Antibody Fv variants against the protease Prp

The target was the ribosomal processing cysteine protease Prp from a Bacillota bacterium.

Target sequence: MITVSVKRDQDKRVASFSVSGHSGFAERGQDIVCAGVSAVVQTTILGLQDVLAIDCSGSQRDGQIVCSLPILEPGLRLKADILVETMLLGLTAIASSYAEYIQVLDLKEV

Starting Fv, with each chain numbered sequentially: VH: EVQLVESGGGLVQPGGSLRLSCAASGFTVLSSHMHWVRQAPGKGLEWVGLIILRLGRTIYDPKFQDRATISADNSKNTAYLQMNSLRAEDTAVYYCARDKNGYLEYWGQGTLVTVSS VL: DIQMTQSPSSLSASVGDRVTITCRASRDIDGSLNWYQQKPGKAPKVLIYYASYLAEGVPSRFSGSGSGTDYTLTISSLQPEDFATYYCLQRDDLPFTFGQGTKVEIK

The predicted pose of the binder on its target:
Amino acid sequence: MITVSVKRDQDKRVASFSVSGHSGFAERGQDIVCAGVSAVVQTTILGLQDVLAIDCSGSQRDGQIVCSLPILEPGLRLKADILVETMLLGLTAIASSYAEYIQVLDLKEV
Amino acid sequence: EVQLVESGGGLVQPGGSLRLSCAASGFTVLSSHMHWVRQAPGKGLEWVGLIILRLGRTIYDPKFQDRATISADNSKNTAYLQMNSLRAEDTAVYYCARDKNGYLEYWGQGTLVTVSS
Amino acid sequence: DIQMTQSPSSLSASVGDRVTITCRASRDIDGSLNWYQQKPGKAPKVLIYYASYLAEGVPSRFSGSGSGTDYTLTISSLQPEDFATYYCLQRDDLPFTFGQGTKVEIK
């Protein structure tokens, strides 16, 4: 199972997210759940790093991706929030279709 | 190690042109916002403009819009500032800087442009 | 364009003094302000970003504060290496604009 974990700051904005685990849907190279999750997450990271010039400080190790948003001025932060929240909508849509293979842990309210 | 090295400054006559280079190492210009900032002798800092190479987008202070061109070459990891129709008031040290996370973290040493007849 | 006005234009201070430099924007910039230090013959160096956050490797004697149109850089105990010119930069709207600078000199 792929686990997407989201941590939010006191203003309910995404402070960090992580993606770890394996879907178990199919063999490597034929796993459409892994491919879809990877595409959504990697596209978001490219938007943060290459379009917005935000250092999404994280590493990719053995099926784990960690992205933490730095302190950003309000205009830049809003753009980053749009990208990350859009990513979460996409991942949640995948999870709704493949619930045995991916979960999104997002504590929007305590 | 991140480094920025400007070059191409020198003495130019009024009405002339120069192309300044900013060679980057330790990061890619493609995944950065690259800025140009100038400083006339004994004066303050002045923002000239920037390039977002991934988008092919440039943004200028309006006072330079019609005579400055910022560009970049990804294969050389280098940004450029072309200035045309130079005047005496364009005499300055020209810096390039890397914008990351909303501030200019790394700067080059600057290159001096002197516009004199 | 957003005009940035620094005060004072220059000051003289002794090692150990508390130094305060202000920057006023011509309109609300919502904290989108950086502080830079420049020593003679050198490129500027970032000290503070987003009004109050200390850049990596910057000594804790530097601090930033403010909101809206009014911002302050404070040096709690001036050191010999802090004699320099300080600039604010607004990033709220294009074109990005610097203050005119504040020169801090040995008394």

All structures and binding effects described here were computed, not measured.

1. The first replacement was VL Y53R in CDR-L2, where the tyrosine lay against Ile71 in a target loop. Predicted affinity was compromised, and the starting design remained the parent sequence. Arginine still reached target Ile71, but the nearby framework residue VL Tyr49 lost its contact with that side chain. A flexible, charged residue probably supported this hydrophobic patch less well than a flat ring.

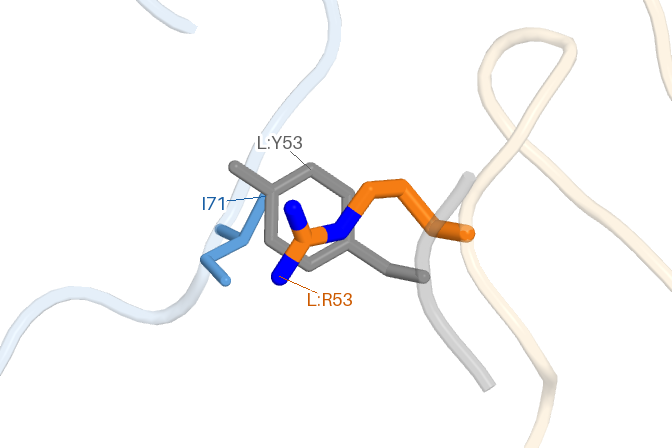
VL Y53R beside target Ile71, with the old side chain in gray, the new one in orange and the target in blue. Only one of the repeated predictions is pictured each time, with dashes for its possible hydrogen bonds; the text counts only contacts that most of the models share.

2. VL Y50S put serine in place of a CDR-L2 tyrosine that rested across target Ile71, Leu72, Glu73 and Pro74, where a loop entered a helix. If tested, this variant would be expected to fall behind the parent sequence, and it was dropped. No reliable binding pose emerged. Serine offered a hydroxyl but was presumably too small to cover the same stretch.

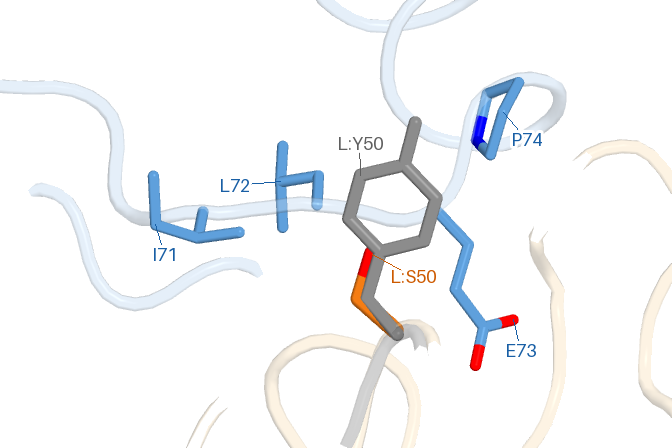
VL Y50S with target Ile71, Leu72, Glu73 and Pro74.

3. This variant combined VL Y49L with VL Y50W. Framework Tyr49 had touched target Ile71, while Tyr50 had spanned target Ile71 through Pro74. The variant was modelled to bind far worse and was set aside. Its placement on the target was uncertain. Losing one ring and enlarging the next may have spoiled a close fit, although the effects of the two replacements could not be separated.

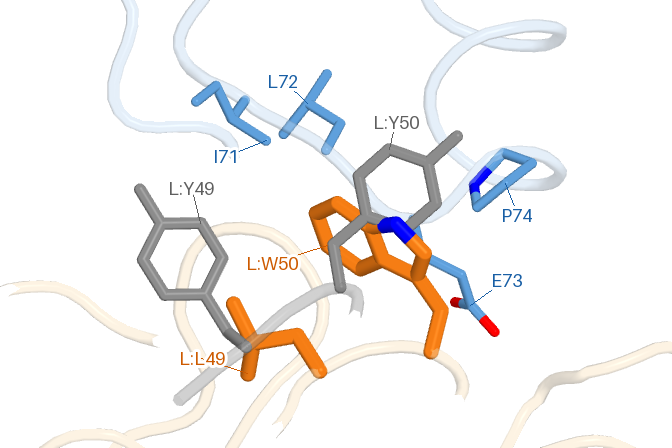
VL Y49L and Y50W with the target stretch from Ile71 to Pro74.

4. VL Y53K exchanged the CDR-L2 tyrosine beside target Ile71 for lysine. The computed effect on binding was unfavorable, so the parent sequence stood. The complex was too uncertain for new contacts to be assigned. Together with the arginine variant, this suggested that a long, positive side chain was a poor substitute for the ring, even with target Glu73 in the same loop.

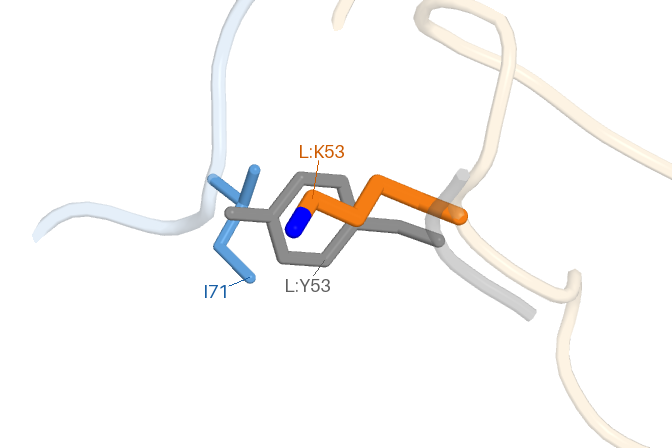
VL Y53K beside target Ile71.

5. VL R91W replaced the CDR-L3 arginine that formed a salt bridge with target Glu73. Predicted affinity fell, and arginine was retained. The variant had no well-defined pose. Tryptophan could not pair with a carboxylate as arginine did, so loss of the salt bridge was the likely cause, perhaps compounded by the bulk of the indole.

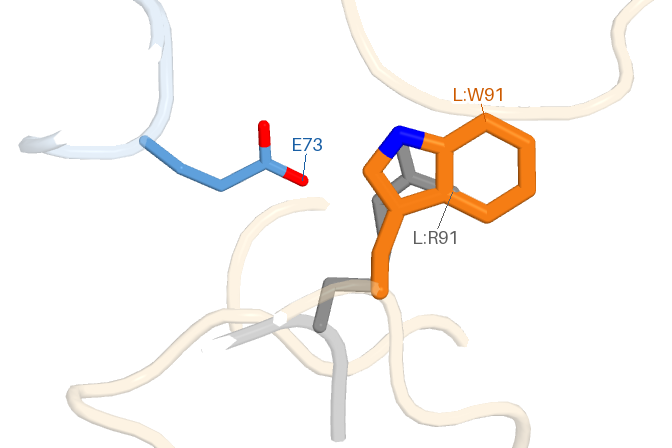
VL R91W with target Glu73.

6. VH K100W and VH G102H were made together in CDR-H3. Lys100 had lain against target Ala53 and Asp55, and Gly102 had only grazed target Glu73 and Leu76. The pair was expected to come out far behind the parent sequence and was discarded. No dependable arrangement of the complex was found. Two added rings may have crowded the loop, or the loop may have needed the backbone freedom of glycine.

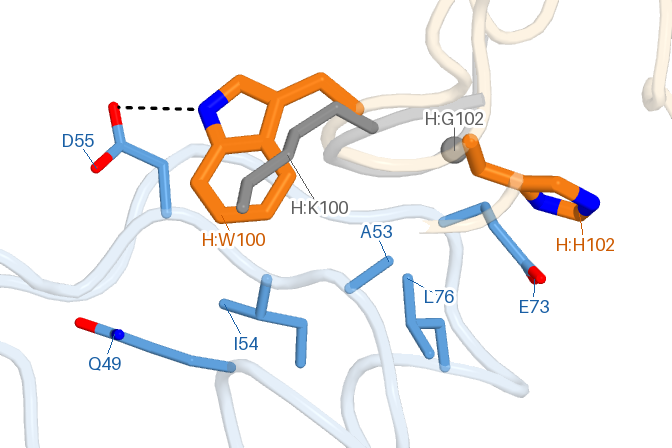
VH K100W and G102H with target Gln49, Ala53, Ile54, Asp55, Glu73 and Leu76.

7. The next variant paired VH L55M in CDR-H2 with VH K100V in CDR-H3. Leu55 had contacted Val51 on a target helix, and Lys100 had contacted target Ala53 and Asp55 in the following loop. This variant was predicted to bind better and became the parent sequence. VH Met55 stayed on target Val51, VH Val100 kept only the contact with target Asp55, and VH Asn101 gained packing against target Leu72. Flexible methionine may have fitted the hydrophobic spot better, or compact, branched valine may have steadied CDR-H3, but neither replacement was examined alone.

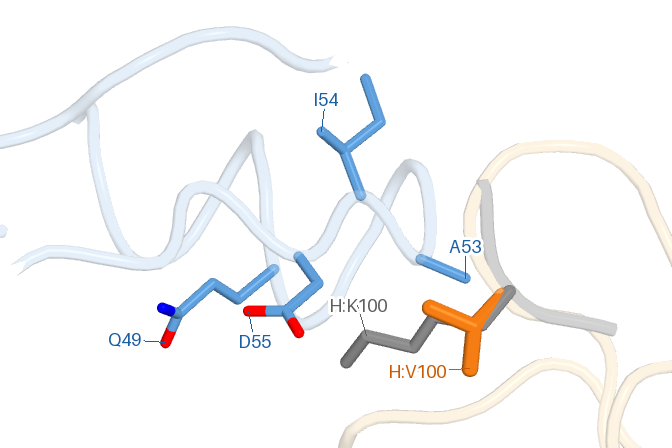
VH K100V with target Gln49, Ala53, Ile54 and Asp55.

8. VH R54E reversed the charge of a CDR-H2 arginine that lay against Asp50 on the target helix and formed a salt bridge with it. The modelled effect on binding was unfavorable, and the replacement was not kept. Glutamate made no lasting target contact, and the pose shifted. VH Asn101 lost its packing against target Pro70 and Leu72, and VL Tyr50 also came away from Leu72. Turning an attraction into a likely repulsion appeared to unsettle contacts on both chains.

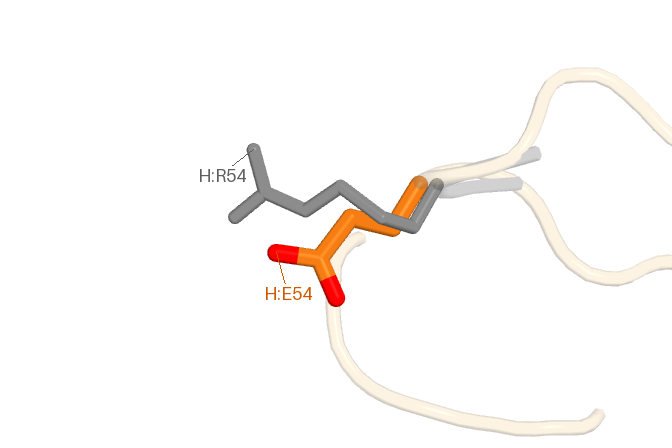
VH R54E, with the old binder laid onto the new pose and no target residue near enough to draw.

9. VL Y50H put a smaller, more polar ring at the CDR-L2 position that covered target Ile71 through Pro74. Predicted affinity was severely compromised, so tyrosine stayed. The variant could not be placed on the target with confidence. As serine and the tryptophan-containing pair had also fared badly, the site seemed to depend on the particular size and shape of tyrosine, beyond simply having a hydroxyl or a ring.

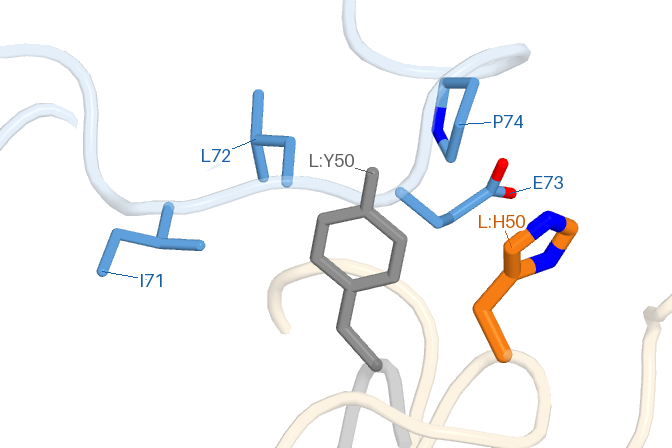
VL Y50H with target Ile71, Leu72, Glu73 and Pro74.

10. VH I52L in CDR-H2 was combined with VH N101S in CDR-H3. Ile52 had only brushed target Val51. Asn101 had made a backbone-to-backbone hydrogen bond with target Ala53, hydrogen-bonded to the backbone of target Asp55, and rested against target Pro70 and Leu72. In a test, this variant would be expected to trail the parent sequence by a wide margin, and it was dropped. It yielded no trustworthy pose. Serine was plausibly too short to bridge the target loops as asparagine had, though a contribution from I52L could not be excluded.

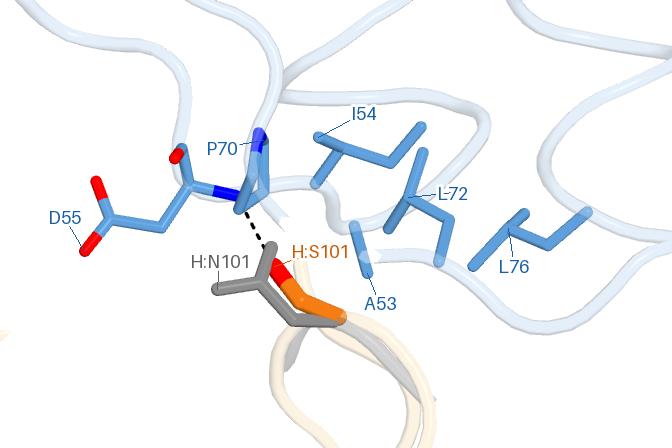
VH N101S with target Ala53, Ile54, Asp55, Pro70, Leu72 and Leu76.

11. VL A55M lengthened a CDR-L2 residue that had no persistent contact with the target. The variant was computed to bind better, and the replacement joined the parent sequence. Methionine made no persistent contact either, so the contacts did not explain the gain. Better packing within the Fv was one possibility.

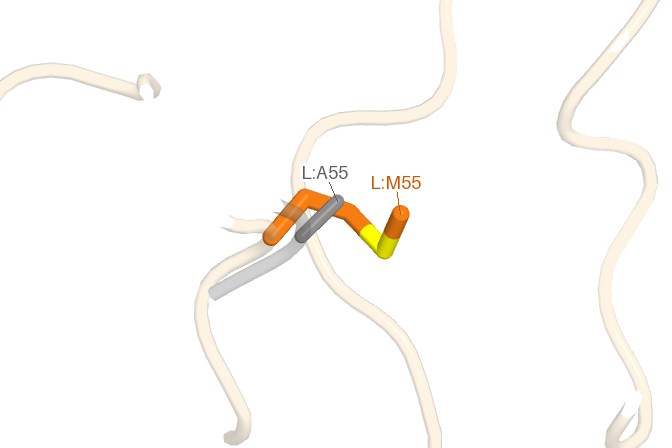
VL A55M, with no target residue close enough to be shown.

12. VH E105Q removed a negative charge from a CDR-H3 position that did not steadily engage the target. Its predicted effect on binding was essentially null, and the parent sequence kept glutamate. Glutamine likewise found no stable partner on the target, which suggested that this charge mattered little to the interface.

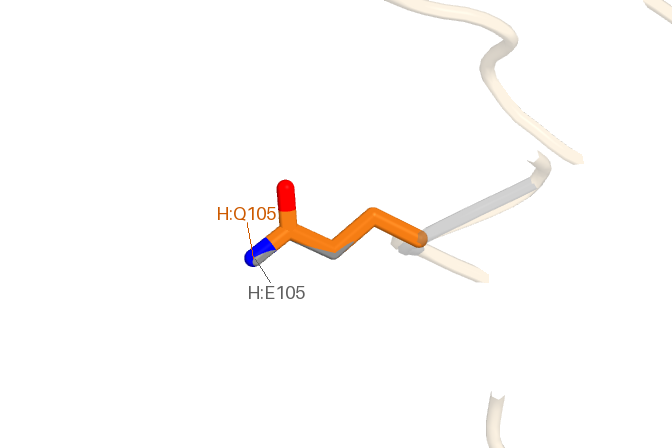
VH E105Q, with no target residue within drawing range.

13. VH D99W placed a large aromatic side chain in CDR-H3, where aspartate had made only glancing contact with target Ala53. Predicted affinity improved, and the variant became the parent sequence. Tryptophan itself still only skimmed Ala53, but contacts changed elsewhere. VH His33 in CDR-H1 moved its hydrogen bond from the backbone of target Val51 to that of Asp50 and lost contact with target Leu52. VH Arg54 gained packing against target Leu46, as did VL Tyr53 against target Glu73, while VH Asn101 left target Pro70. The benefit was therefore probably indirect, with the added bulk or the lost charge adjusting how the loops sat.

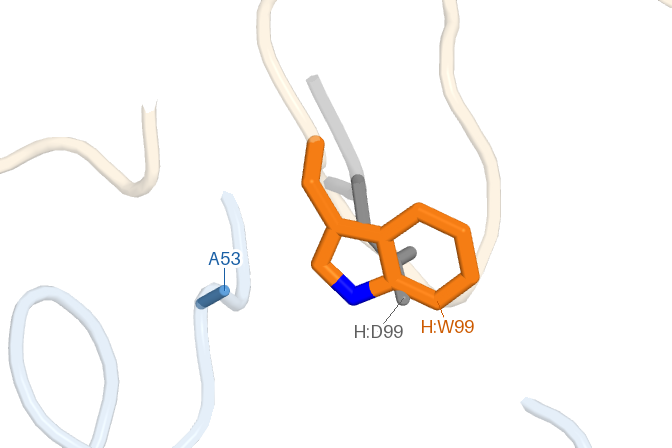
VH D99W beside target Ala53.

14. VH L53E introduced a negative charge in CDR-H2, at a leucine with no sustained target contact. The variant was expected to come out about level with the parent sequence and was not carried forward. Glutamate did not engage the target either. The same residue had been harmful at neighboring VH position 54, so the cost of an acid in this loop seemed to depend on its exact position.

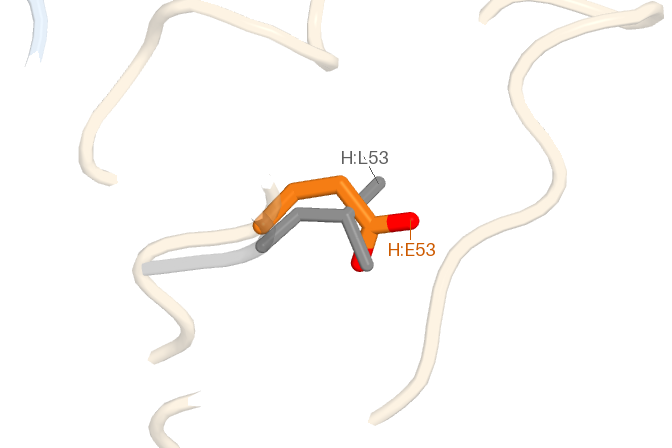
VH L53E, with no target residue near enough to appear.

15. VH W99Y and VH N101M were made together in CDR-H3. Trp99 had lightly touched target Ala53, while Asn101 had hydrogen-bonded to the backbone at target Ala53 and Asp55 and leaned on target Leu72. The variant was predicted to bind far worse and was not adopted. Tyr99 kept the light touch on Ala53. Met101 preserved the backbone-to-backbone bond with Ala53 and lay against target Ile54, Asp55, Pro70 and Leu72, but the hydrogen bond to Asp55 was gone. Broader packing apparently could not make up for that polar contact, although W99Y may have shared in the loss.

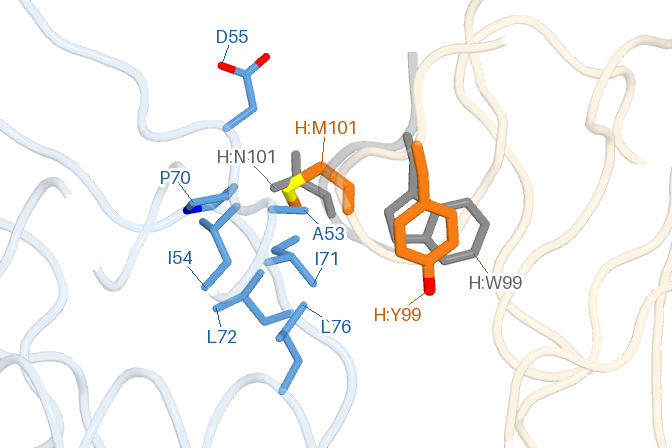
VH W99Y and N101M with target Ala53 through Asp55, Pro70 through Leu72, and Leu76.

The best design overall was variant 13, which carried VH L55M, VH D99W, VH K100V and VL A55M. It was predicted to bind far better than the starting Fv, and its interface was modelled with confidence.

Final sequence: VH: EVQLVESGGGLVQPGGSLRLSCAASGFTVLSSHMHWVRQAPGKGLEWVGLIILRMGRTIYDPKFQDRATISADNSKNTAYLQMNSLRAEDTAVYYCARWVNGYLEYWGQGTLVTVSS VL: DIQMTQSPSSLSASVGDRVTITCRASRDIDGSLNWYQQKPGKAPKVLIYYASYLMEGVPSRFSGSGSGTDYTLTISSLQPEDFATYYCLQRDDLPFTFGQGTKVEIK

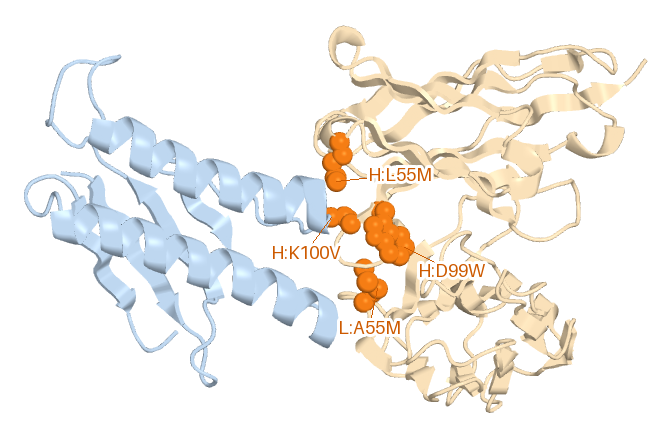
The whole final complex, with the target in pale blue, the binder in pale orange and the side chains that differ from the start as orange spheres.

The predictions favored a binder that met target Asp50 and Glu73 with positive charges, supplied by VH Arg54 and VL Arg91 respectively. They also favored polar residues able to hydrogen-bond to the target backbone, notably VH Asn101 at target Ala53 and Asp55, although this asparagine was only ever replaced alongside another residue. VH His33 bonded to the backbone of target Asp50 but was never varied. Along target Ile71 to Pro74, tyrosine was preferred at both VL positions 50 and 53.

The predicted gains came from around these anchors and all involved hydrophobic side chains. VH Met55 on target Val51 and VH Val100 on target Asp55 helped as a pair, while VH Trp99 and VL Met55 helped with little or no direct contact. VH positions 53 and 105 each tolerated the change of charge that was tried. The predictions argued against giving up either salt bridge, putting a small residue or histidine at VL position 50, or putting a long, positive side chain at VL position 53. They also strongly disfavored the paired replacements that altered VL Tyr49 and Tyr50, added rings at VH positions 100 and 102, or removed VH Asn101.